# Mutating an antibody Fv against OR494

Target, OR494: MEMDIRFRGDDLEALLKAAIEMIKQALKFGATITLSLDGNDLEIRITGVPEQVRKELAKEAERLAKEFGITVTRTIRGSWSLEHHHHHH

Starting heavy and light chains, each numbered sequentially: VH: EVQLVESGGGLVQPGGSLRLSCAASEFPLSKYQVSWVRQAPGKGLEWVSVIKQGGNTRYADSVKGRFTISRDNSKNTLYLQMNSLRAEDTGVYYCARYHNVYIDYWGQGTLVTVSS VL: DIQMTQSPSSLSASVGDRVTITCQASQDIQKVFNWYQQKPGKAPKLLIFDASNLYTGVPSRFSASGSGTDFTFTISSLQPEDIATYYCHQNFDKPQTFGQGTRLEIK

This is the structural model for those sequences.
Amino acid sequence: MEMDIRFRGDDLEALLKAAIEMIKQALKFGATITLSLDGNDLEIRITGVPEQVRKELAKEAERLAKEFGITVTRTIRGSWSLEHHHHHH
Amino acid sequence: EVQLVESGGGLVQPGGSLRLSCAASEFPLSKYQVSWVRQAPGKGLEWVSVIKQGGNTRYADSVKGRFTISRDNSKNTLYLQMNSLRAEDTGVYYCARYHNVYIDYWGQGTLVTVSS
Amino acid sequence: DIQMTQSPSSLSASVGDRVTITCQASQDIQKVFNWYQQKPGKAPKLLIFDASNLYTGVPSRFSASGSGTDFTFTISSLQPEDIATYYCHQNFDKPQTFGQGTRLEIK
């Protein structure tokens, strides 16, 4: 299972500070983390954590978004992409 | 006061070109995402294009390849170059500034009419 | 693309009435959802951001709620100056999209 945390905002410093705290929390659980930044959007892809940890990370992401005045969204994905392709069969 | 003022609208034939401008005042365009949003007569709002703070651009599928969003930070002005215009491009074009993921300021709009 | 469907398309109400407008997203958009007001002959303006937050200077008779796919906008006591078309908006995923609008009139 993988989890995407997406921080979105005007202030690059706020995005980076929130991301650093998310990374610190995820690494405590041995997660694999991929970052991408596209202008005002910072995506953190987190893999290798169980459902209970994903719930806690989601709560932490919401807290950080409020603290830094930015927007957060979350997506949890299984073995499928959003677009259904046969390479998964 | 934050202001966005669009200009450059007018009557143009199908297949023609037009360049819209949006002059921003009281804030630097370079620090914000800014979009063009259009409204056909009597219809709803349709997002057209955005330029992000870092200069990355995105387009609605209906205009991709025909329209180009750009900005000149030294003039604090946003542009929309519209080529290969079609009747369905007719409408009022608004310049829109974002905070985070929502539009906090809109311009008054400029009318583009594409008609034979 | 995420489709935003507003209900009703138009609405007529008396001054002092409670008015409710709904918007349904074709997929879960969490709270990345906003409401705009467009008065006749004017540009739109922001009323509600992040599903439920009242923008600065917006009268307290306006409110909104929702998360996921179902969103509600309420005017607690309709005033004459509230004649407008109201639009919902998602910016959760590309392309960002608007509802088709709800035209509100006074009886």

All structures and binding effects here are computed predictions rather than laboratory measurements.

## Variant 1

Problem: Does heavy N100D with light F92M strengthen or weaken the predicted complex?

Solution: It weakens it greatly. In the starting design, heavy N100 hydrogen-bonds to target D10 and the G69 backbone, while light F92 rests against target T73. Aspartate lacks asparagine's side-chain donor and may repel target D10, but the variant has no reliable pose and either mutation could be responsible. The starting design remains the current lead.

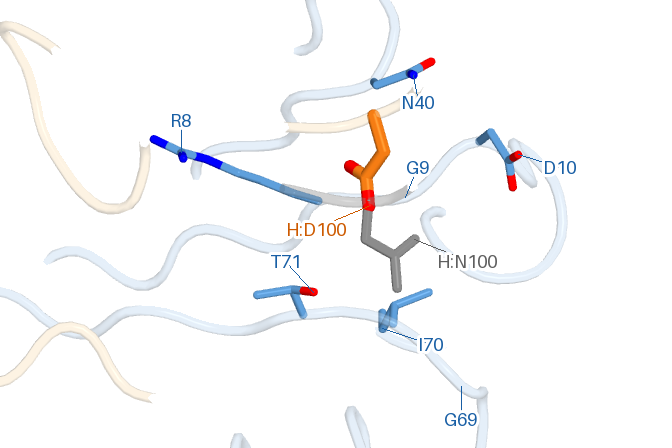
Heavy N100D near target D10 and G69, with old side chains gray, new ones orange and target residues blue. Throughout, dashed lines are the polar contacts of just the one model drawn; the text goes by what most predictions agree on, which may be fewer bonds.

## Variant 2

Problem: Sort light N91A into one of three bins: stronger predicted binder, weaker, or no change.

Solution: Much weaker, so it is dropped. Light N91 hydrogen-bonds to target R8 through both backbone and side chain. Alanine can offer only the backbone bond, but with no dependable pose, the cause of so large a loss is unclear.

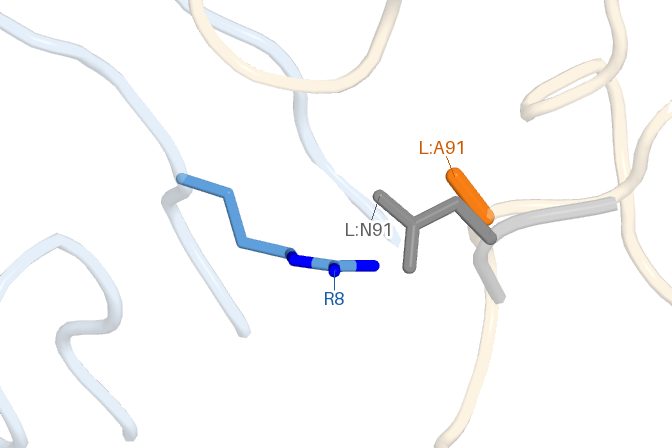
Light N91A beside target R8, overlaid on the earlier design's pose.

## Variant 3

Problem: Quick sanity check on heavy Y98V with heavy N100H: predicted gain, loss, or wash?

Solution: A large loss, and the current lead stands. Heavy Y98 only grazes target D10, whereas heavy N100 fits against the loops carrying target D10 and G69. A histidine ring may suit that space poorly, though the variant's placement is uncertain and neither mutation is isolated.

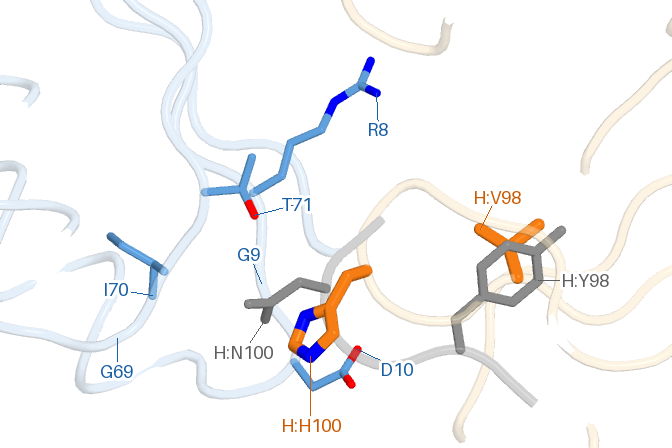
Heavy N100H and Y98V near target D10 and G69.

## Variant 4

Problem: Would you expect light D50Y to loosen this binder's hold on the target?

Solution: Yes, the modelled hold loosens sharply, and the mutation is discarded. Light D50, in CDR-L2, just brushes target T71. Tyrosine might crowd this spot, but that faint contact does not explain why a convincing pose disappears.

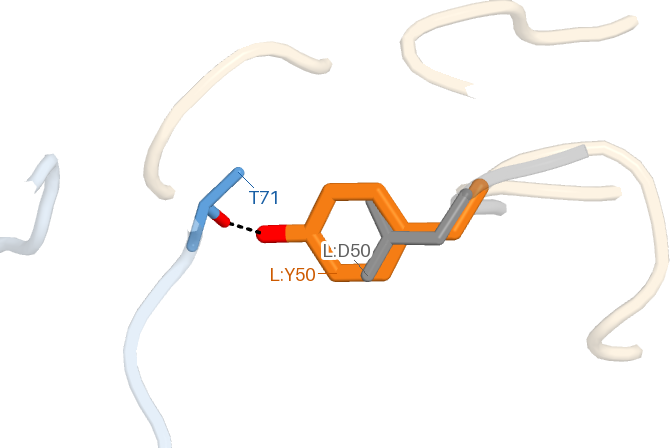
Light D50Y beside target T71.

## Variant 5

Problem: Do heavy Q53L and N56I strengthen or weaken the predicted complex?

Solution: They strengthen it, and both enter the current lead. In CDR-H2, heavy Q53 hydrogen-bonds to the target D10 backbone and heavy N56 to target D38. After mutation, heavy L53 lies against target L12, G39 and N40, bonding to N40 through its backbone, and heavy I56 leans on target D38. Nonpolar packing seems to repay the lost hydrogen bonds, though the credit belongs to the pair.

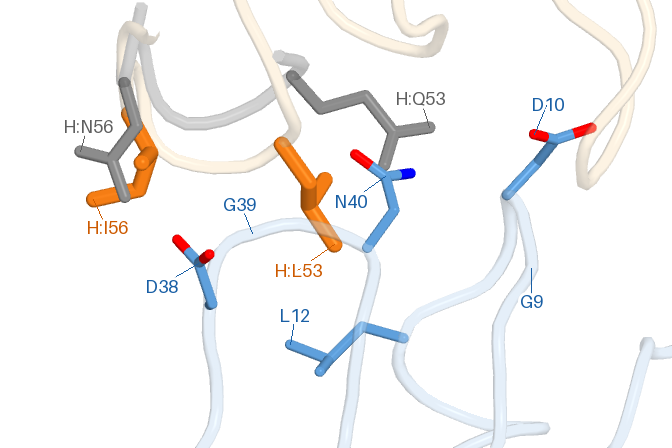
Heavy Q53L and N56I with target L12, D38, G39 and N40.

## Variant 6

Problem: Which bin suits heavy V34M, heavy G54L and light F33L together: stronger predicted binder, weaker, or no change?

Solution: Far weaker, with no trustworthy pose, so none is kept. None of the original residues touches the target consistently, so contacts offer no explanation. Replacing glycine could strain the CDR-H2 turn, but that is conjecture.

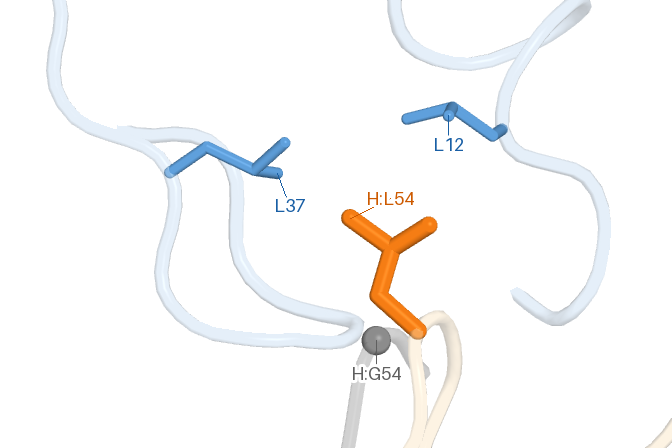
Heavy G54L near target L12 and L37.

## Variant 7

Problem: Heavy Q33E, H99S and V101N, plus light F92Y: predicted gain, loss, or wash?

Solution: A large loss, leaving the current lead unchanged. Heavy Q33 contacts target N40, heavy H99 bonds to target D10, heavy V101 nestles against target R8 and T71, and light F92 meets target R6 and T73. Added negative charge near an acidic patch, or lost valine packing, could hurt. The variant yields no clear pose to distinguish these possibilities.

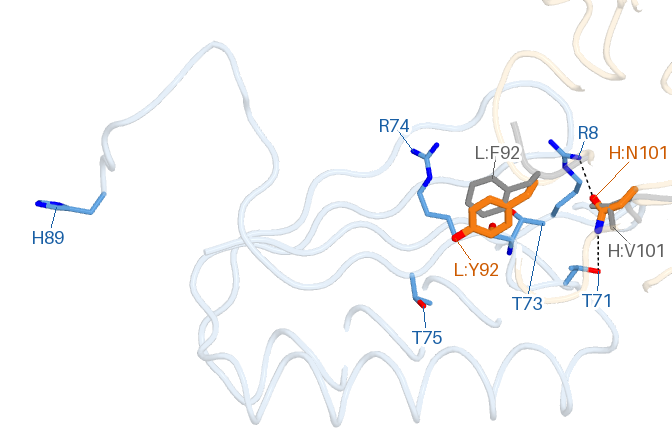
Light F92Y and heavy V101N near target R8, T71 and T73.

## Variant 8

Problem: Would you expect heavy K52I with heavy N100T to loosen the hold?

Solution: Yes, the computed hold is much looser, and the pair is dropped. Heavy K52 forms salt bridges with target D38 and D41, which isoleucine cannot make. Threonine may also be too short to reach the target G69 backbone as heavy N100 does. Both explanations remain tentative without a settled pose.

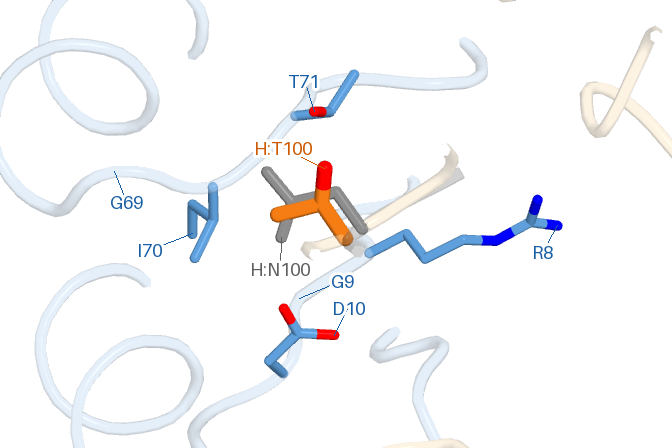
Heavy N100T near target D10 and G69.

## Variant 9

Problem: Do heavy I56N, R58Y, Y98H and H99Y strengthen or weaken the predicted complex?

Solution: They weaken it severely and are not carried forward. In the current lead, heavy I56 packs against target D38, heavy R58 forms a salt bridge with it, and heavy Y98 and H99 lie by target D10. Four simultaneous mutations and an unresolved pose leave no identifiable culprit.

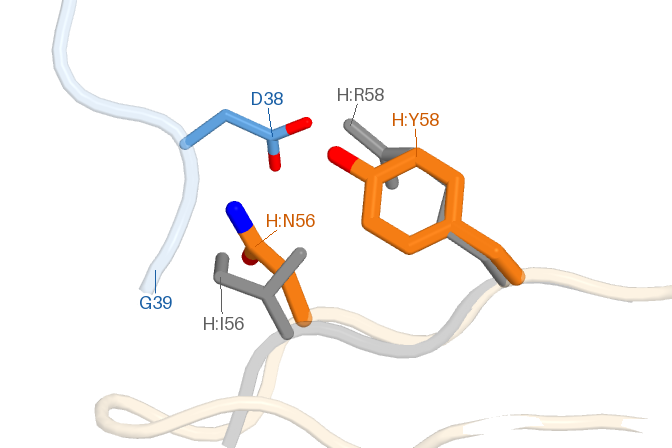
Heavy I56N and R58Y near target D38 and G39, overlaid on the earlier design's pose.

## Variant 10

Problem: Sort heavy H99K, heavy V101A and light F33L, taken together: stronger predicted binder, weaker, or no change?

Solution: Much weaker, so the current lead stays. Heavy H99 bonds to target D10, and light F33 has no lasting target contact. Alanine probably fills less of the space heavy V101 occupies against target R8 and T71, but the variant has no credible pose to confirm this.

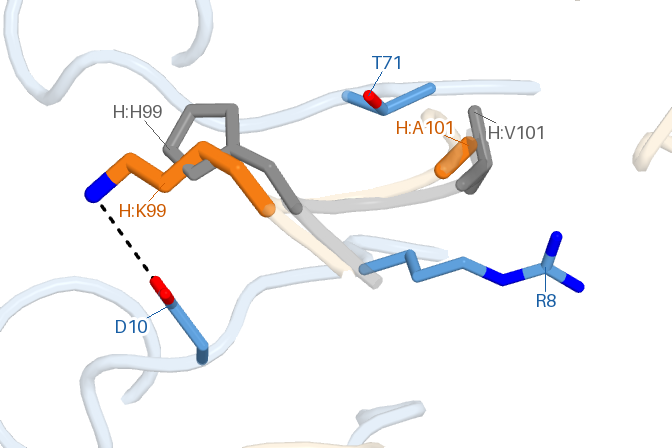
Heavy V101A and H99K with target R8, D10 and T71.

## Variant 11

Problem: Quick check on heavy Y32K with light S52T and N91S: predicted gain, loss, or wash?

Solution: A gain, and all three join the current lead. Heavy Y32 has no stable target contact, but lysine at this CDR-H1 position forms a salt bridge with target D10, a plausible source of the shared improvement. Light position 52 stays out of contact. Light S91 keeps only the backbone bond to target R8, so the missing side-chain bond alone is unlikely to explain variant 2.

Elsewhere, heavy N100 gains a bond to target T71, and light Q30 shifts from target T73 toward R74 and T75. Heavy K52 loses its bridge to target D41, and heavy H99 its bond to target D10.

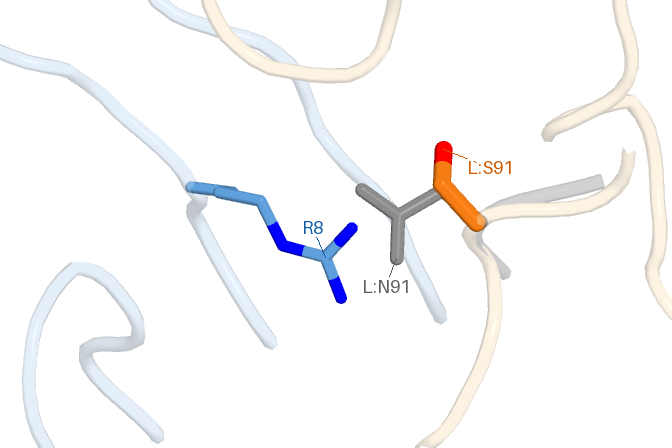
Light N91S beside target R8.

## Variant 12

Problem: Would you expect heavy L53I, heavy Y98E and light S91N to loosen the hold?

Solution: Yes, the predicted hold loosens greatly, and none is retained. Isoleucine branches closer to the backbone and may fit target G39 and N40 less well than heavy L53, while heavy E98 could repel target D10. Light N91 restores a residue that earlier leads accommodate beside target R8. No firm pose emerges to separate their effects.

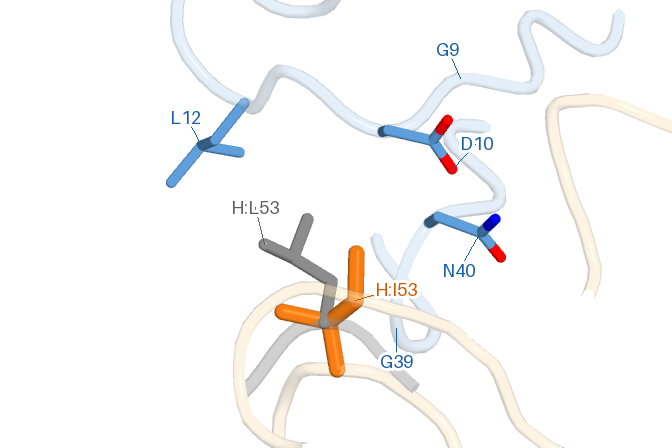
Heavy L53I near target L12, G39 and N40.

## Variant 13

Problem: Does light D93K strengthen or weaken the predicted complex?

Solution: It weakens it greatly and is discarded. Light D93 skims target R6, whereas lysine makes no persistent contact, perhaps because like charges repel. The interface also shifts: heavy K52 gains salt bridges to target D38 and D41, while heavy L53 loses its bond to target N40 and heavy N100 its packing against target I70. Extra salt bridges do not guarantee a better prediction.

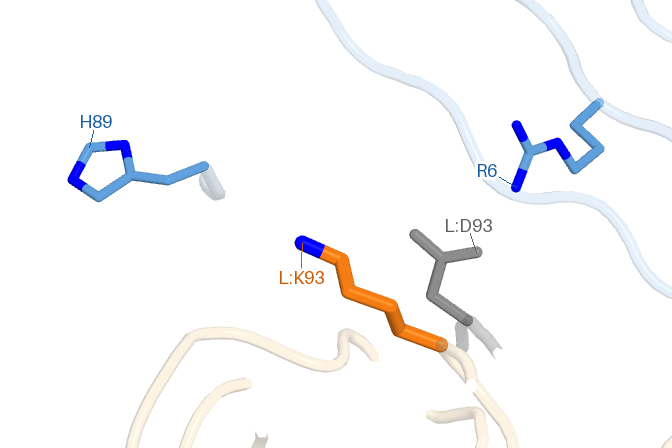
Light D93K near target R6 and H89.

## Variant 14

Problem: Sort light P95L: stronger predicted binder, weaker, or no change?

Solution: Stronger, and it becomes the current lead. Neither proline nor leucine steadily touches the target, and heavy L53 even loses contact with target L12. The contacts do not account for the gain, though removing proline may let CDR-L3 settle differently.

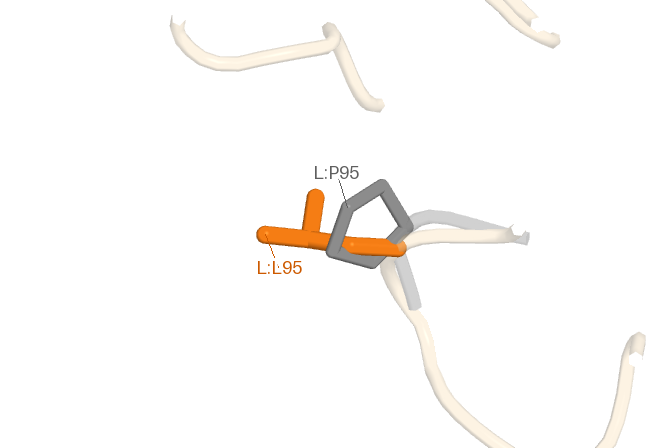
Light P95L, with no target residue close enough to draw.

## Variant 15

Problem: Heavy V34M, R58D and H99Y, plus light F92Y: predicted gain, loss, or wash?

Solution: A gain, and the current lead takes all four. Heavy H99 only grazes target D10 and G69, whereas tyrosine hydrogen-bonds to the G69 backbone. Heavy Q33 also gains a bond to target D10. These may offset heavy R58's lost salt bridge with target D38 and heavy K32's reduced packing on target D10. Light Y92 preserves phenylalanine's contacts with target R6 and R74, and heavy position 34 remains out of contact.

Three of these mutations also appear in variants 6, 7 and 9, so a group's predicted loss does not condemn each member.

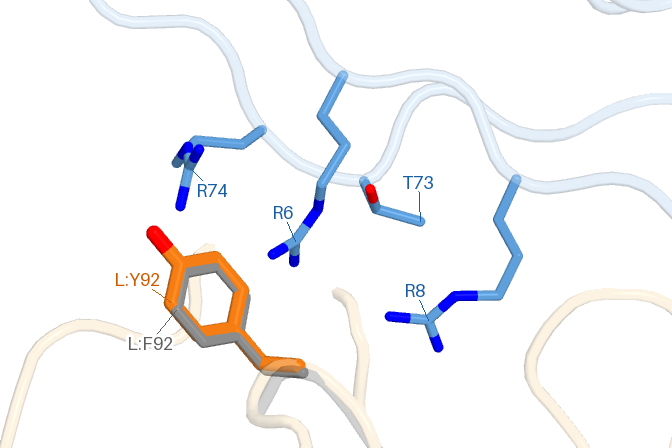
Light F92Y with target R6, R8, T73 and R74.

## Variant 16

Problem: Would you expect heavy K31W, Y99K and N100K, with light K94R, to loosen the hold?

Solution: Yes, the modelled hold is far looser, and the current lead stands. Heavy K31 brushes target D10, and light K94 pairs with target D38. Heavy Y99 and N100 both bond to the target G69 backbone, with N100 also engaging target D10, I70 and T71. Two long, charged lysines may disrupt this network, although no reliable pose shows it.

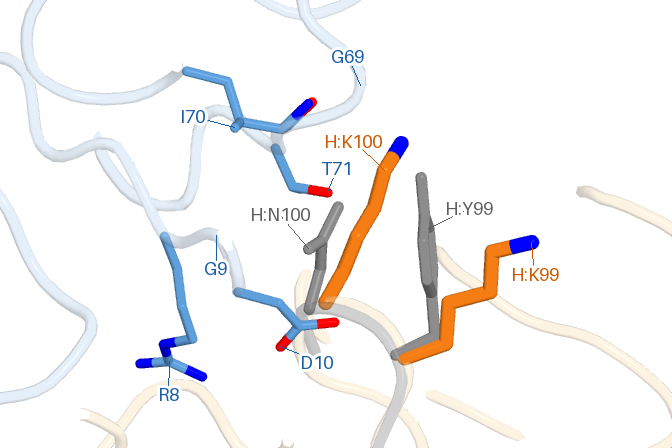
Heavy N100K and Y99K near target D10, G69 and T71, overlaid on the earlier design's pose.

## Variant 17

Problem: Does light S91Y strengthen or weaken the predicted complex?

Solution: It does neither appreciably, so serine stays. Tyrosine keeps the backbone bond to target R8 and adds packing against it. Meanwhile, heavy Q33 loses its bond to target D10 and heavy L53 its contact with target G39, which may cancel the benefit.

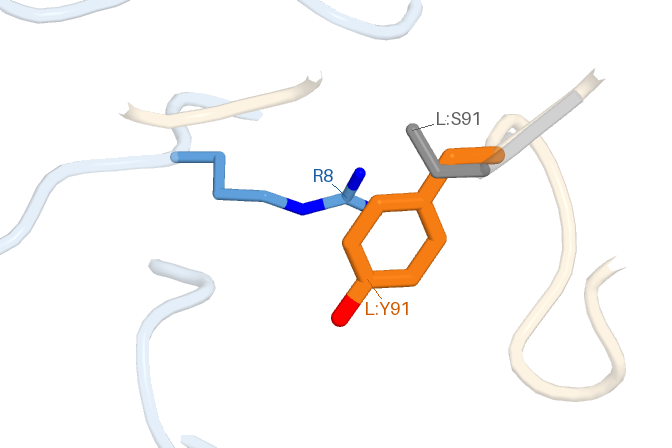
Light S91Y beside target R8.

## What OR494 wants from a binder

The best design is variant 15, predicted to bind far better than the start, with a confidently modelled interface: VH: EVQLVESGGGLVQPGGSLRLSCAASEFPLSKKQMSWVRQAPGKGLEWVSVIKLGGITDYADSVKGRFTISRDNSKNTLYLQMNSLRAEDTGVYYCARYYNVYIDYWGQGTLVTVSS VL: DIQMTQSPSSLSASVGDRVTITCQASQDIQKVFNWYQQKPGKAPKLLIFDATNLYTGVPSRFSASGSGTDFTFTISSLQPEDIATYYCHQSYDKLQTFGQGTRLEIK

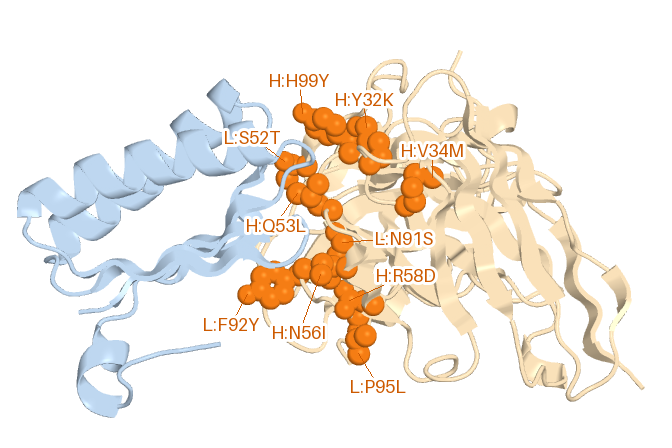
The final complex, with the target pale blue, the binder pale orange and side chains that differ from the start as orange spheres.

Around target D10, the predictions favor a positive charge at heavy 32 and a neutral hydrogen-bonding partner at heavy 33. They favor tyrosine at heavy 99 and asparagine at heavy 100 to meet the target G69 backbone, with valine at heavy 101 against target R8 and T71. Target G39 and N40 suit nonpolar side chains at heavy 53 and 56, while target D38 pairs with light K94.

Along the target's strands, light 91 and 92 bond through their backbones to target R8 and R6. Serine or tyrosine serves at light 91, and an aromatic ring at light 92 packs against target R74, as does light Q30. Leucine is favored over proline at light 95, for unclear reasons.

The predictions argue against light N91A, D50Y and D93K, each costly alone. They also discourage replacing heavy N100 or V101, although those losses all come from variants with several mutations.